Scientist: The target is a DUF1987 domain-containing protein from Fulvivirga, and the binder is a 65-residue minibinder.

Target sequence: MSKLFLEPTEDSPRILFNSDTGHLVIRGRSFMEDTSPFYFAIIEWLRDYFKNPKPYTLLELEFDYINSASYRMVVDVIGELNKYFVIGYIIEVRWGYYPDDECLAEMGEELKDMFDLPIQSNVIAS

Starting binder sequence: PSEEEIKELEEYLEGLIREAEEFLREIIEEIEDEEEKEREEERAESALEFARKHYKRILEEFRRR

Predicted starting complex, target first:
Amino acid sequence: MSKLFLEPTEDSPRILFNSDTGHLVIRGRSFMEDTSPFYFAIIEWLRDYFKNPKPYTLLELEFDYINSASYRMVVDVIGELNKYFVIGYIIEVRWGYYPDDECLAEMGEELKDMFDLPIQSNVIAS
Amino acid sequence: PSEEEIKELEEYLEGLIREAEEFLREIIEEIEDEEEKEREEERAESALEFARKHYKRILEEFRRR
């Protein structure tokens, strides 16, 4: 099973998806003009990973900034995970936000209401 | 579903919990920072409790079929 490690660009986040530990991280800024190719690659990776996943999988989302197009794709990513959760896989999502970012904090609460899998909001310590 | 089928599903789901417990213990043992380790232990216990509640609902739904 391959790992998915992508360096950030000007408008796309860092990806650190470690299949050996089940620790999956998306971190940084996301405001690409065309979001679909980036996030579809992530969804395809997840589909392959869940053919034989680790007994526990954690997705950590830590955005400095995220535009609405990217947020909608993140909803699709979490939706993919929710499909696996419903059939019994053990999965957790952590949504990180900086203390002063009320908009990102509200997004985390909205995500909890949209899905069945456990989503925890964490303040990012500086 | 028969009582035997229900027991088989229950044992399978409990096995998944045990596998996750062992896996999380191994990962958490590698954490050097004691405060981080304690936080991750608490998070792991919470995640496992959530999974147990979820599996209880799965079993209840299966019984109603």

Structures and outcomes alike are computed: a binding label here says how good an interface looks in the prediction, and no experiment stands behind it.

The first trial is H54Y, in the binder's second helix. How does it fare?

Colleague: It is predicted to bind more weakly than the starting design, so His54 stays. The old histidine lies against the target's Phe85 and Val86. Tyr54 keeps both contacts, and its side chain adds a hydrogen bond to the backbone of Val86. On paper that looks like a gain, so the contacts don't explain the drop.

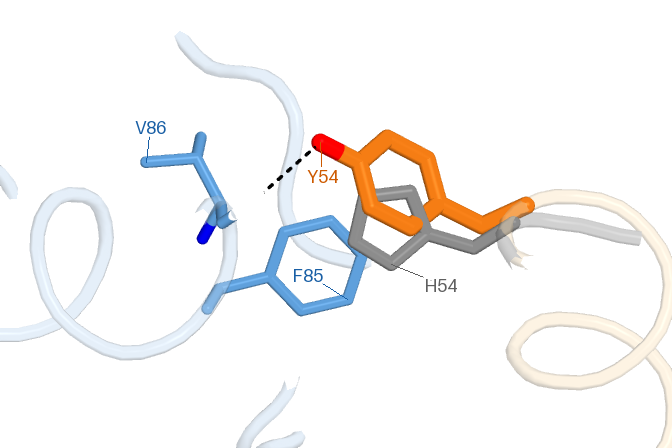
Close-up of H54Y, with the old side chain in gray, the new one in orange and the target's Phe85 and Val86 in blue. These views use one predicted model apiece and draw its polar contacts as dashes; the text counts only contacts that most of the models share.

Scientist: The next trial is A51T, also in helix 2. What does the small step from alanine to threonine do?

Colleague: It comes out ahead in the prediction, and A51T is carried forward into the working design. Both side chains touch the target's Ile90. The visible differences are in the binder's neighbouring residues: Ala20 now reaches Tyr56, Arg43 reaches Gln120 and Ala47 reaches Glu92. Threonine is slightly larger than alanine, which may help the two surfaces settle together, though that is only an inference.

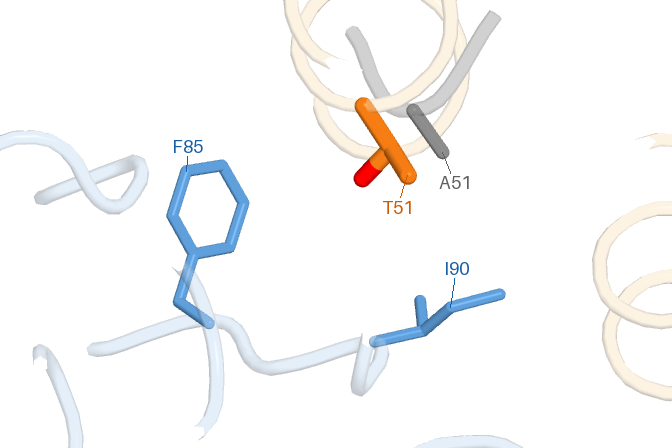
Close-up of A51T beside the target's Phe85 and Ile90.

Scientist: With Thr51 in place, consider L24M in helix 1. Does methionine do leucine's job?

Colleague: Not fully: it is expected to be a weaker binder than the working design, and Leu24 stays. Leucine sits against the target's Tyr56, and so does Met24. What disappears is elsewhere, namely the contacts of Ala20 with Tyr56, Arg43 with Gln120 and Ala47 with Glu92. Leucine's compact shape probably suits this spot better than methionine's longer chain.

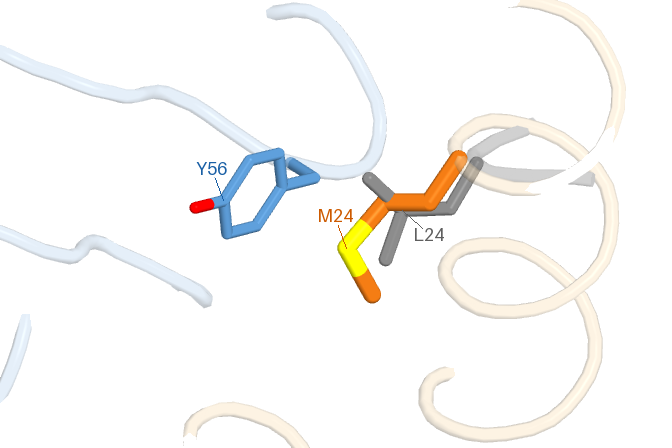
Close-up of L24M beside the target's Tyr56.

Scientist: Now E40Q, in helix 2. The size hardly changes, but the negative charge goes. What follows?

Colleague: This one is predicted to bind more weakly, so Glu40 is kept. Glutamate forms a salt bridge with the target's Arg94, while Gln40 manages only a hydrogen bond to it. Losing the charge attraction is a likely reason. Three other contacts vanish too, those of Ala20 and Leu48 with Tyr56 and of Arg43 with Gln120, so the charge may not be the whole story.

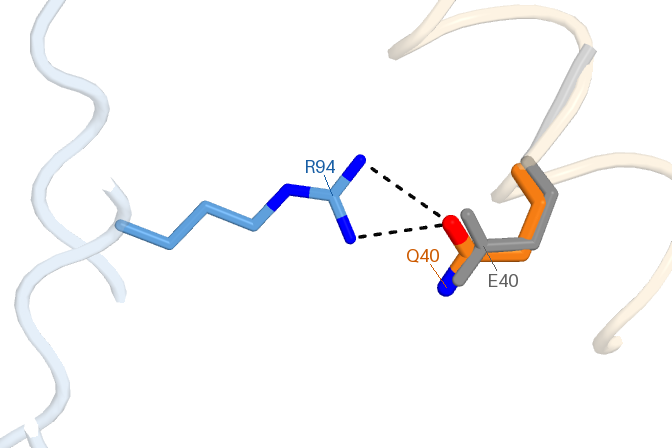
Close-up of E40Q beside the target's Arg94.

Scientist: Back to position 24, this time with an aromatic ring: L24F. Could it stack up better beside a tyrosine?

Colleague: No, it falls far behind the working design in the prediction, and leucine remains. Phe24 does still touch Tyr56, but Ala20 and Leu48 both lose their hold on that same tyrosine, and Arg43 loses Gln120. The ring is bulkier than leucine, and it may crowd its neighbours.

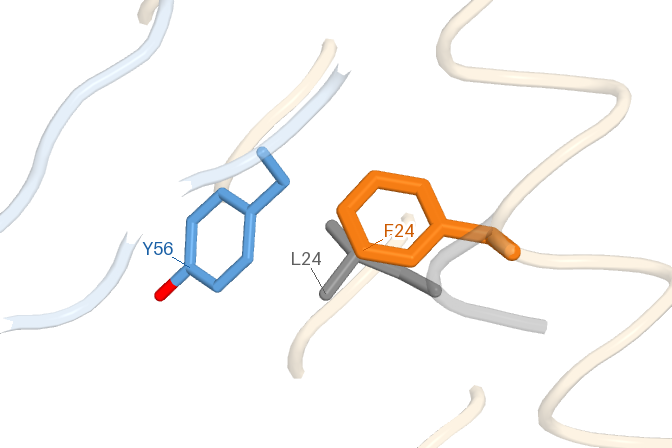
Close-up of L24F beside the target's Tyr56.

Scientist: What about F23N, right next door in helix 1?

Colleague: It is expected to be a much weaker binder, and Phe23 is retained. The phenylalanine covers a stretch of the target made up of Thr21, Lys54, Pro55 and Tyr56. With Asn23 the model doesn't settle on a trustworthy arrangement, so there are no new contacts to compare. A small polar side chain is presumably a poor substitute for a large aromatic one here.

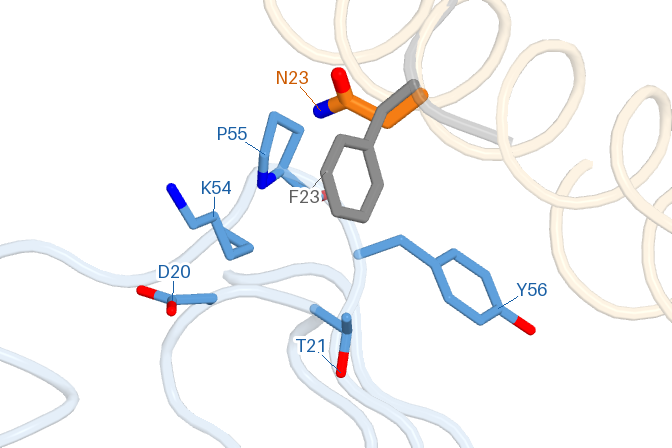
Close-up of F23N, the variant laid onto the earlier design's pose, with the target's Asp20, Thr21, Lys54, Pro55 and Tyr56.

Scientist: Then try something nonpolar at the same position: F23M.

Colleague: It too is predicted to bind more weakly, though the drop is smaller than with asparagine. Phe23 stays. Met23 holds on to Lys54, Pro55 and Tyr56 but gives up Thr21, and the binder's Ala20 and Leu48 lose Tyr56. Methionine keeps the nonpolar character without the broad ring, which may be what this patch misses.

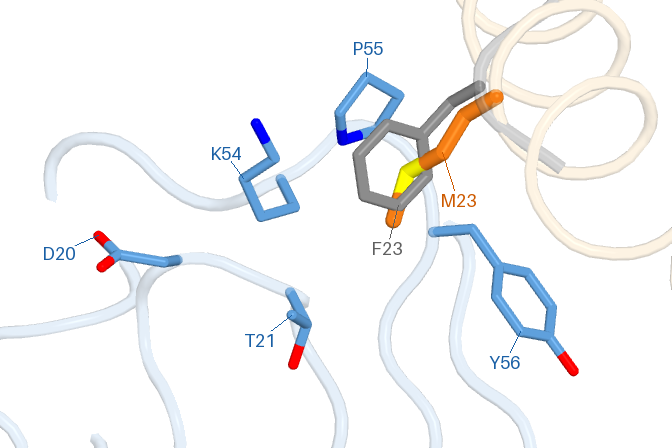
Close-up of F23M beside the target's Asp20, Thr21, Lys54, Pro55 and Tyr56.

Scientist: Y55S is next, in helix 2. How much does that tyrosine matter?

Colleague: A great deal, it seems: the variant comes out far behind, and Tyr55 is kept. The tyrosine rests on the target's Gly88, and its side chain hydrogen-bonds to that residue's backbone. Ser55 has no lasting contact with the target at all, probably because it is too short. Leu16 picks up Gly88 instead, but Ala20 and Leu48 lose Tyr56, so the swap is a poor trade.

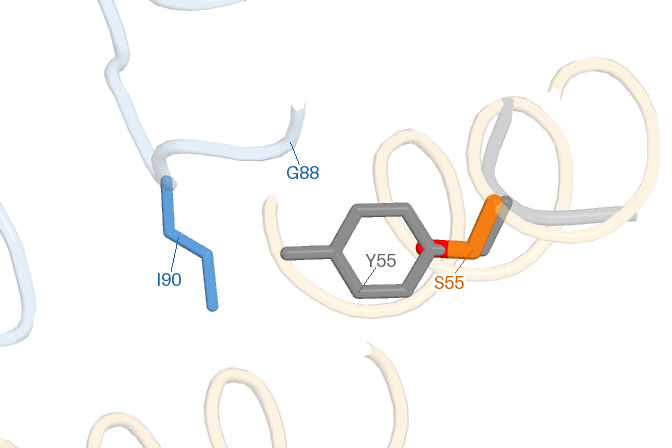
Close-up of Y55S beside the target's Gly88 and Ile90.

Scientist: A20S adds little more than a hydroxyl group in helix 1. Is it tolerated?

Colleague: No. It is predicted to bind far more weakly, and Ala20 remains. In the working design this alanine touches Pro55, Tyr56 and Ile90 of the target, whereas Ser20 keeps only Pro55. Ile27 gains Thr21, which evidently doesn't compensate. The likely trouble is a polar group placed among mostly nonpolar contacts.

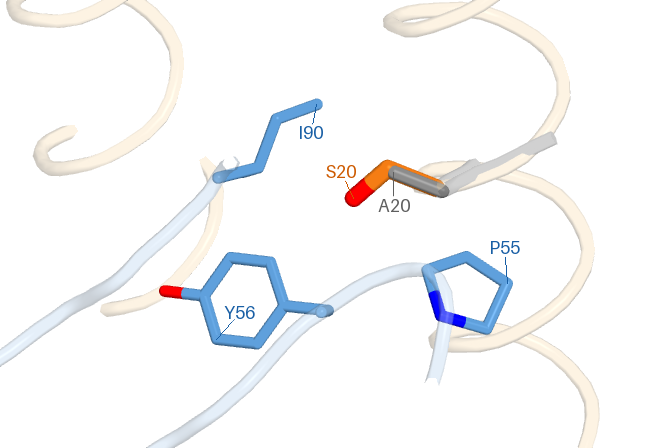
Close-up of A20S beside the target's Pro55, Tyr56 and Ile90.

Scientist: And I17M, one turn earlier in the same helix?

Colleague: The prediction puts it far behind, so Ile17 stays. That is surprising on local evidence, since isoleucine and methionine alike only graze the target's Ile90. Ala20 and Leu48 do lose their contacts with Tyr56, but the same losses accompany milder drops elsewhere, so the contacts don't account for the size of this one.

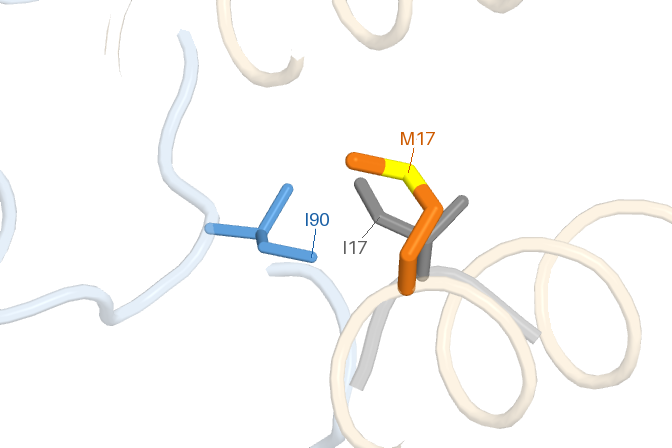
Close-up of I17M beside the target's Ile90.

Scientist: The residue beside it gets the same replacement in L16M. Same result?

Colleague: No, this one comes out level with the working design. With no gain to bank, Leu16 is kept. Leucine sits at the fringe, lightly touching the target's Gly88 and Ile90. Met16 does much the same and brushes Tyr89 as well. Both side chains are nonpolar and of similar size, which fits the lack of change.

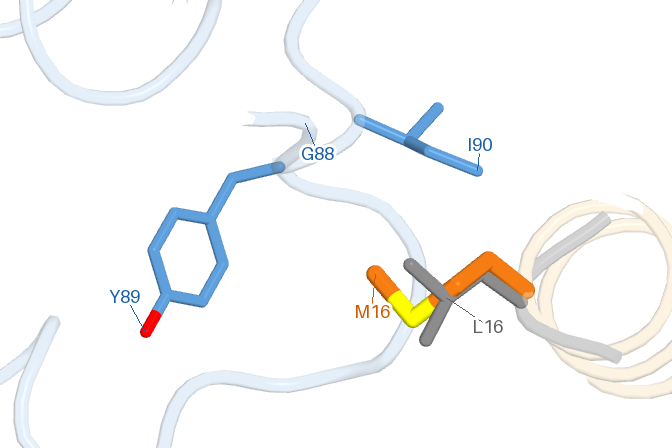
Close-up of L16M beside the target's Gly88, Tyr89 and Ile90.

Scientist: Position 24 again, with L24P. What does a proline do in the middle of helix 1?

Colleague: It is expected to be a far weaker binder, and Leu24 holds its place. The binder takes up a different pose, in which Pro24 has no steady contact with the target and leucine's contact with Tyr56 is gone. Proline fits badly inside a helix, so a disturbed helix is a reasonable guess at the cause.

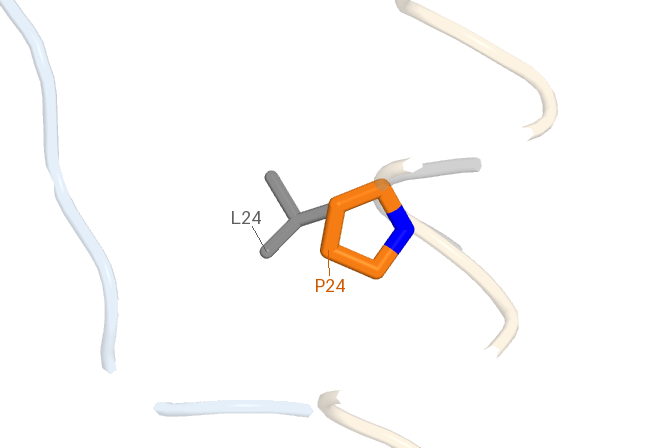
Close-up of L24P, the old binder laid onto the new pose, with no target residue near enough to be drawn.

Scientist: Since methionine is tolerated at 16, what of a larger aromatic residue there, L16Y?

Colleague: It is predicted to bind more weakly, so Leu16 stays. Tyr16 makes the same light contacts with Gly88 and Ile90 as leucine, so the contact picture offers no explanation. Tyrosine's extra bulk may sit awkwardly at this edge, but nothing in the model shows that directly.

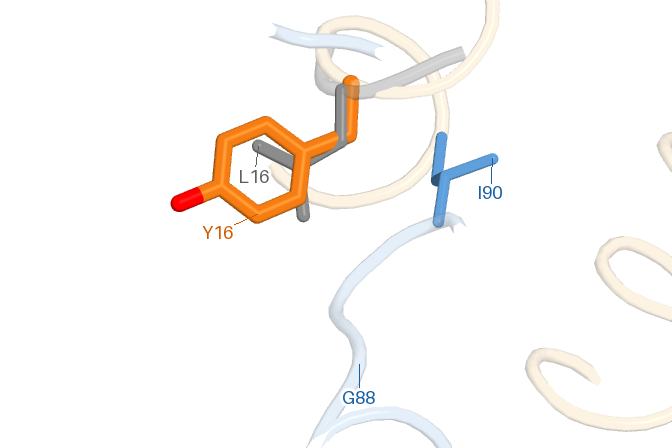
Close-up of L16Y beside the target's Gly88 and Ile90.

Scientist: F23L puts another nonpolar side chain at 23. Does leucine manage where methionine doesn't?

Colleague: It also comes out behind, and Phe23 is kept. Leu23 repeats methionine's pattern: it stays on Lys54, Pro55 and Tyr56 and loses Thr21. The binder's Leu48 also lets go of Tyr56. Leucine is smaller than phenylalanine and has no ring, so it probably covers less of the patch.

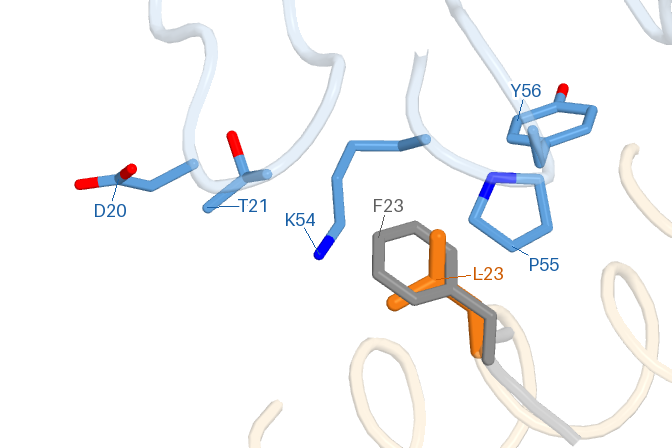
Close-up of F23L beside the target's Asp20, Thr21, Lys54, Pro55 and Tyr56.

Scientist: L24Y brings a ring with a hydroxyl to position 24. Where does that side chain go?

Colleague: Somewhere else, and the variant is predicted to bind far more weakly. Leu24 remains. The whole pose shifts, and Tyr24 now rests on the target's His23 and hydrogen-bonds to it, in place of leucine's contact with Tyr56. Meanwhile Ala20 loses Pro55, and Phe23 loses both Lys54 and Pro55. The larger, more polar side chain seems not to fit the original arrangement.

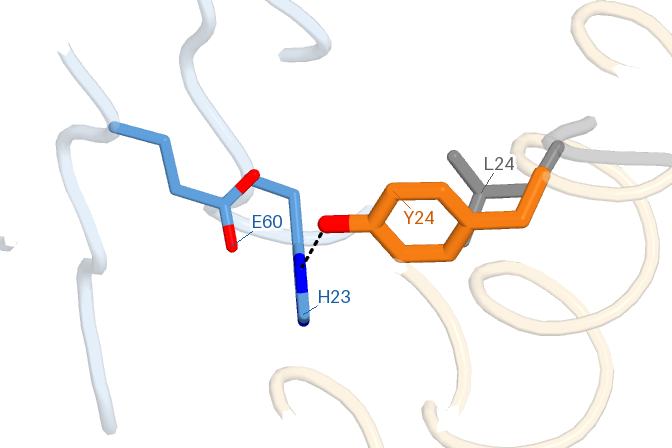
Close-up of L24Y, the old binder laid onto the new pose, with the target's His23 and Glu60.

Scientist: E19L swaps a charged side chain for a greasy one in helix 1. Any effect?

Colleague: None to speak of; the two are predicted to be about equal, and Glu19 stays. Glutamate lies against the target's Pro55, and Leu19 touches it only lightly. Glu19 has no charged partner on the target, which may be why losing its charge costs so little.

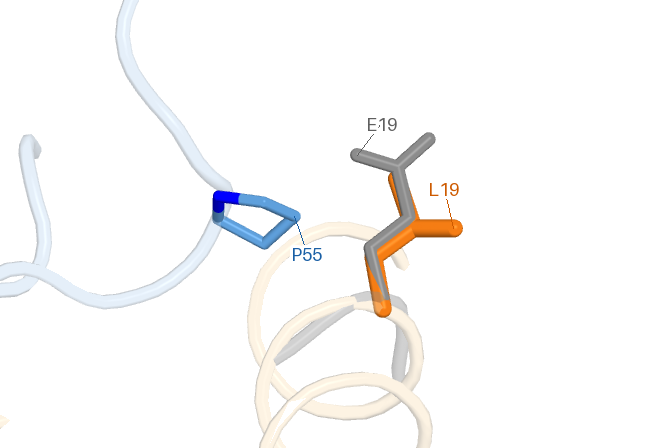
Close-up of E19L beside the target's Pro55.

Scientist: F50H, in helix 2, trades a phenylalanine for a smaller, more polar ring. What happens?

Colleague: It is predicted to bind more tightly, and F50H joins A51T in the working design. Phe50 rests on the target's Pro118. His50 keeps that contact, adds Leu117, and its side chain hydrogen-bonds to the backbone of Asp116. That new bond is a plausible source of the gain. Around it, Ile27 gains Thr21, Phe23 loses Tyr56, and Thr51 moves from Ile90 to Phe85.

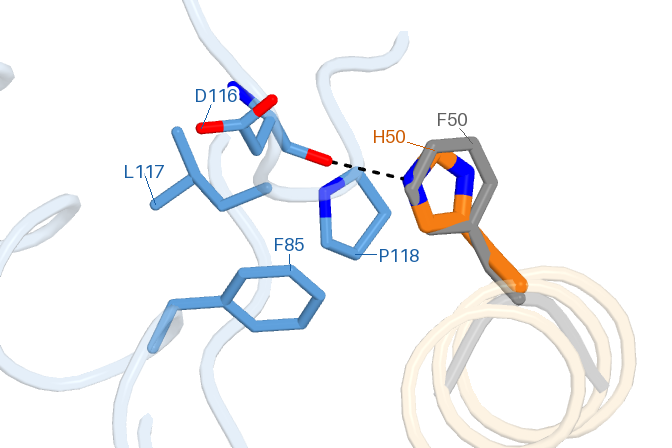
Close-up of F50H beside the target's Phe85, Asp116, Leu117 and Pro118.

Scientist: So which design stands at the end?

Colleague: The one carrying A51T and F50H, which is predicted to bind far more tightly than the starting design.

Final binder sequence: PSEEEIKELEEYLEGLIREAEEFLREIIEEIEDEEEKEREEERAESALEHTRKHYKRILEEFRRR

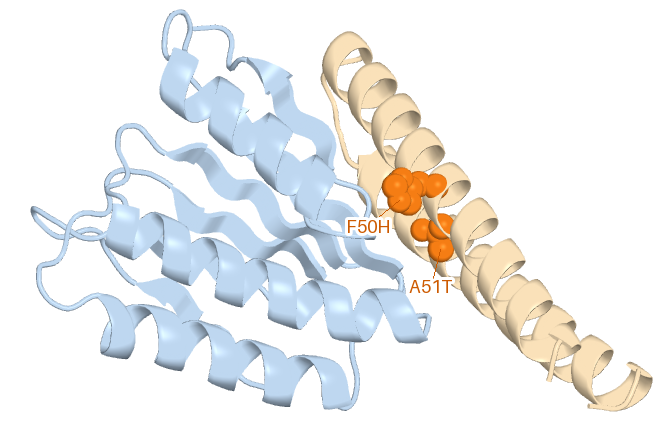
The whole final complex, target in pale blue and binder in pale orange, with the side chains that differ from the start as orange spheres.

Scientist: What does this target want from a binder?

Colleague: The predictions favor a nonpolar face on helix 1. Position 23 wants a phenylalanine against Thr21, Lys54 and Pro55; leucine and methionine fall short, and asparagine does much worse. Position 24 wants leucine against Tyr56: methionine is weaker, and phenylalanine, tyrosine and proline are far weaker. Position 20 favors a small, nonpolar alanine over serine.

On helix 2, side chains that can bond to the target do much of the work. Tyr55 reaches the backbone of Gly88, and serine can't replace it. Glu40 pairs with Arg94, and the negative charge appears to matter. His50 reaches the backbone of Asp116 and is favored over phenylalanine. An added hydrogen bond is no guarantee, though, as H54Y shows. Threonine is preferred to alanine at 51, for reasons less clear.

The edge is more forgiving. Position 19 accepts glutamate or leucine, and 16 accepts leucine or methionine but not tyrosine. Position 17 favors isoleucine over methionine, without an obvious reason.

What to avoid, then, is a polar swap at 20 or 23, a ring or proline at 24, and a short side chain at 55.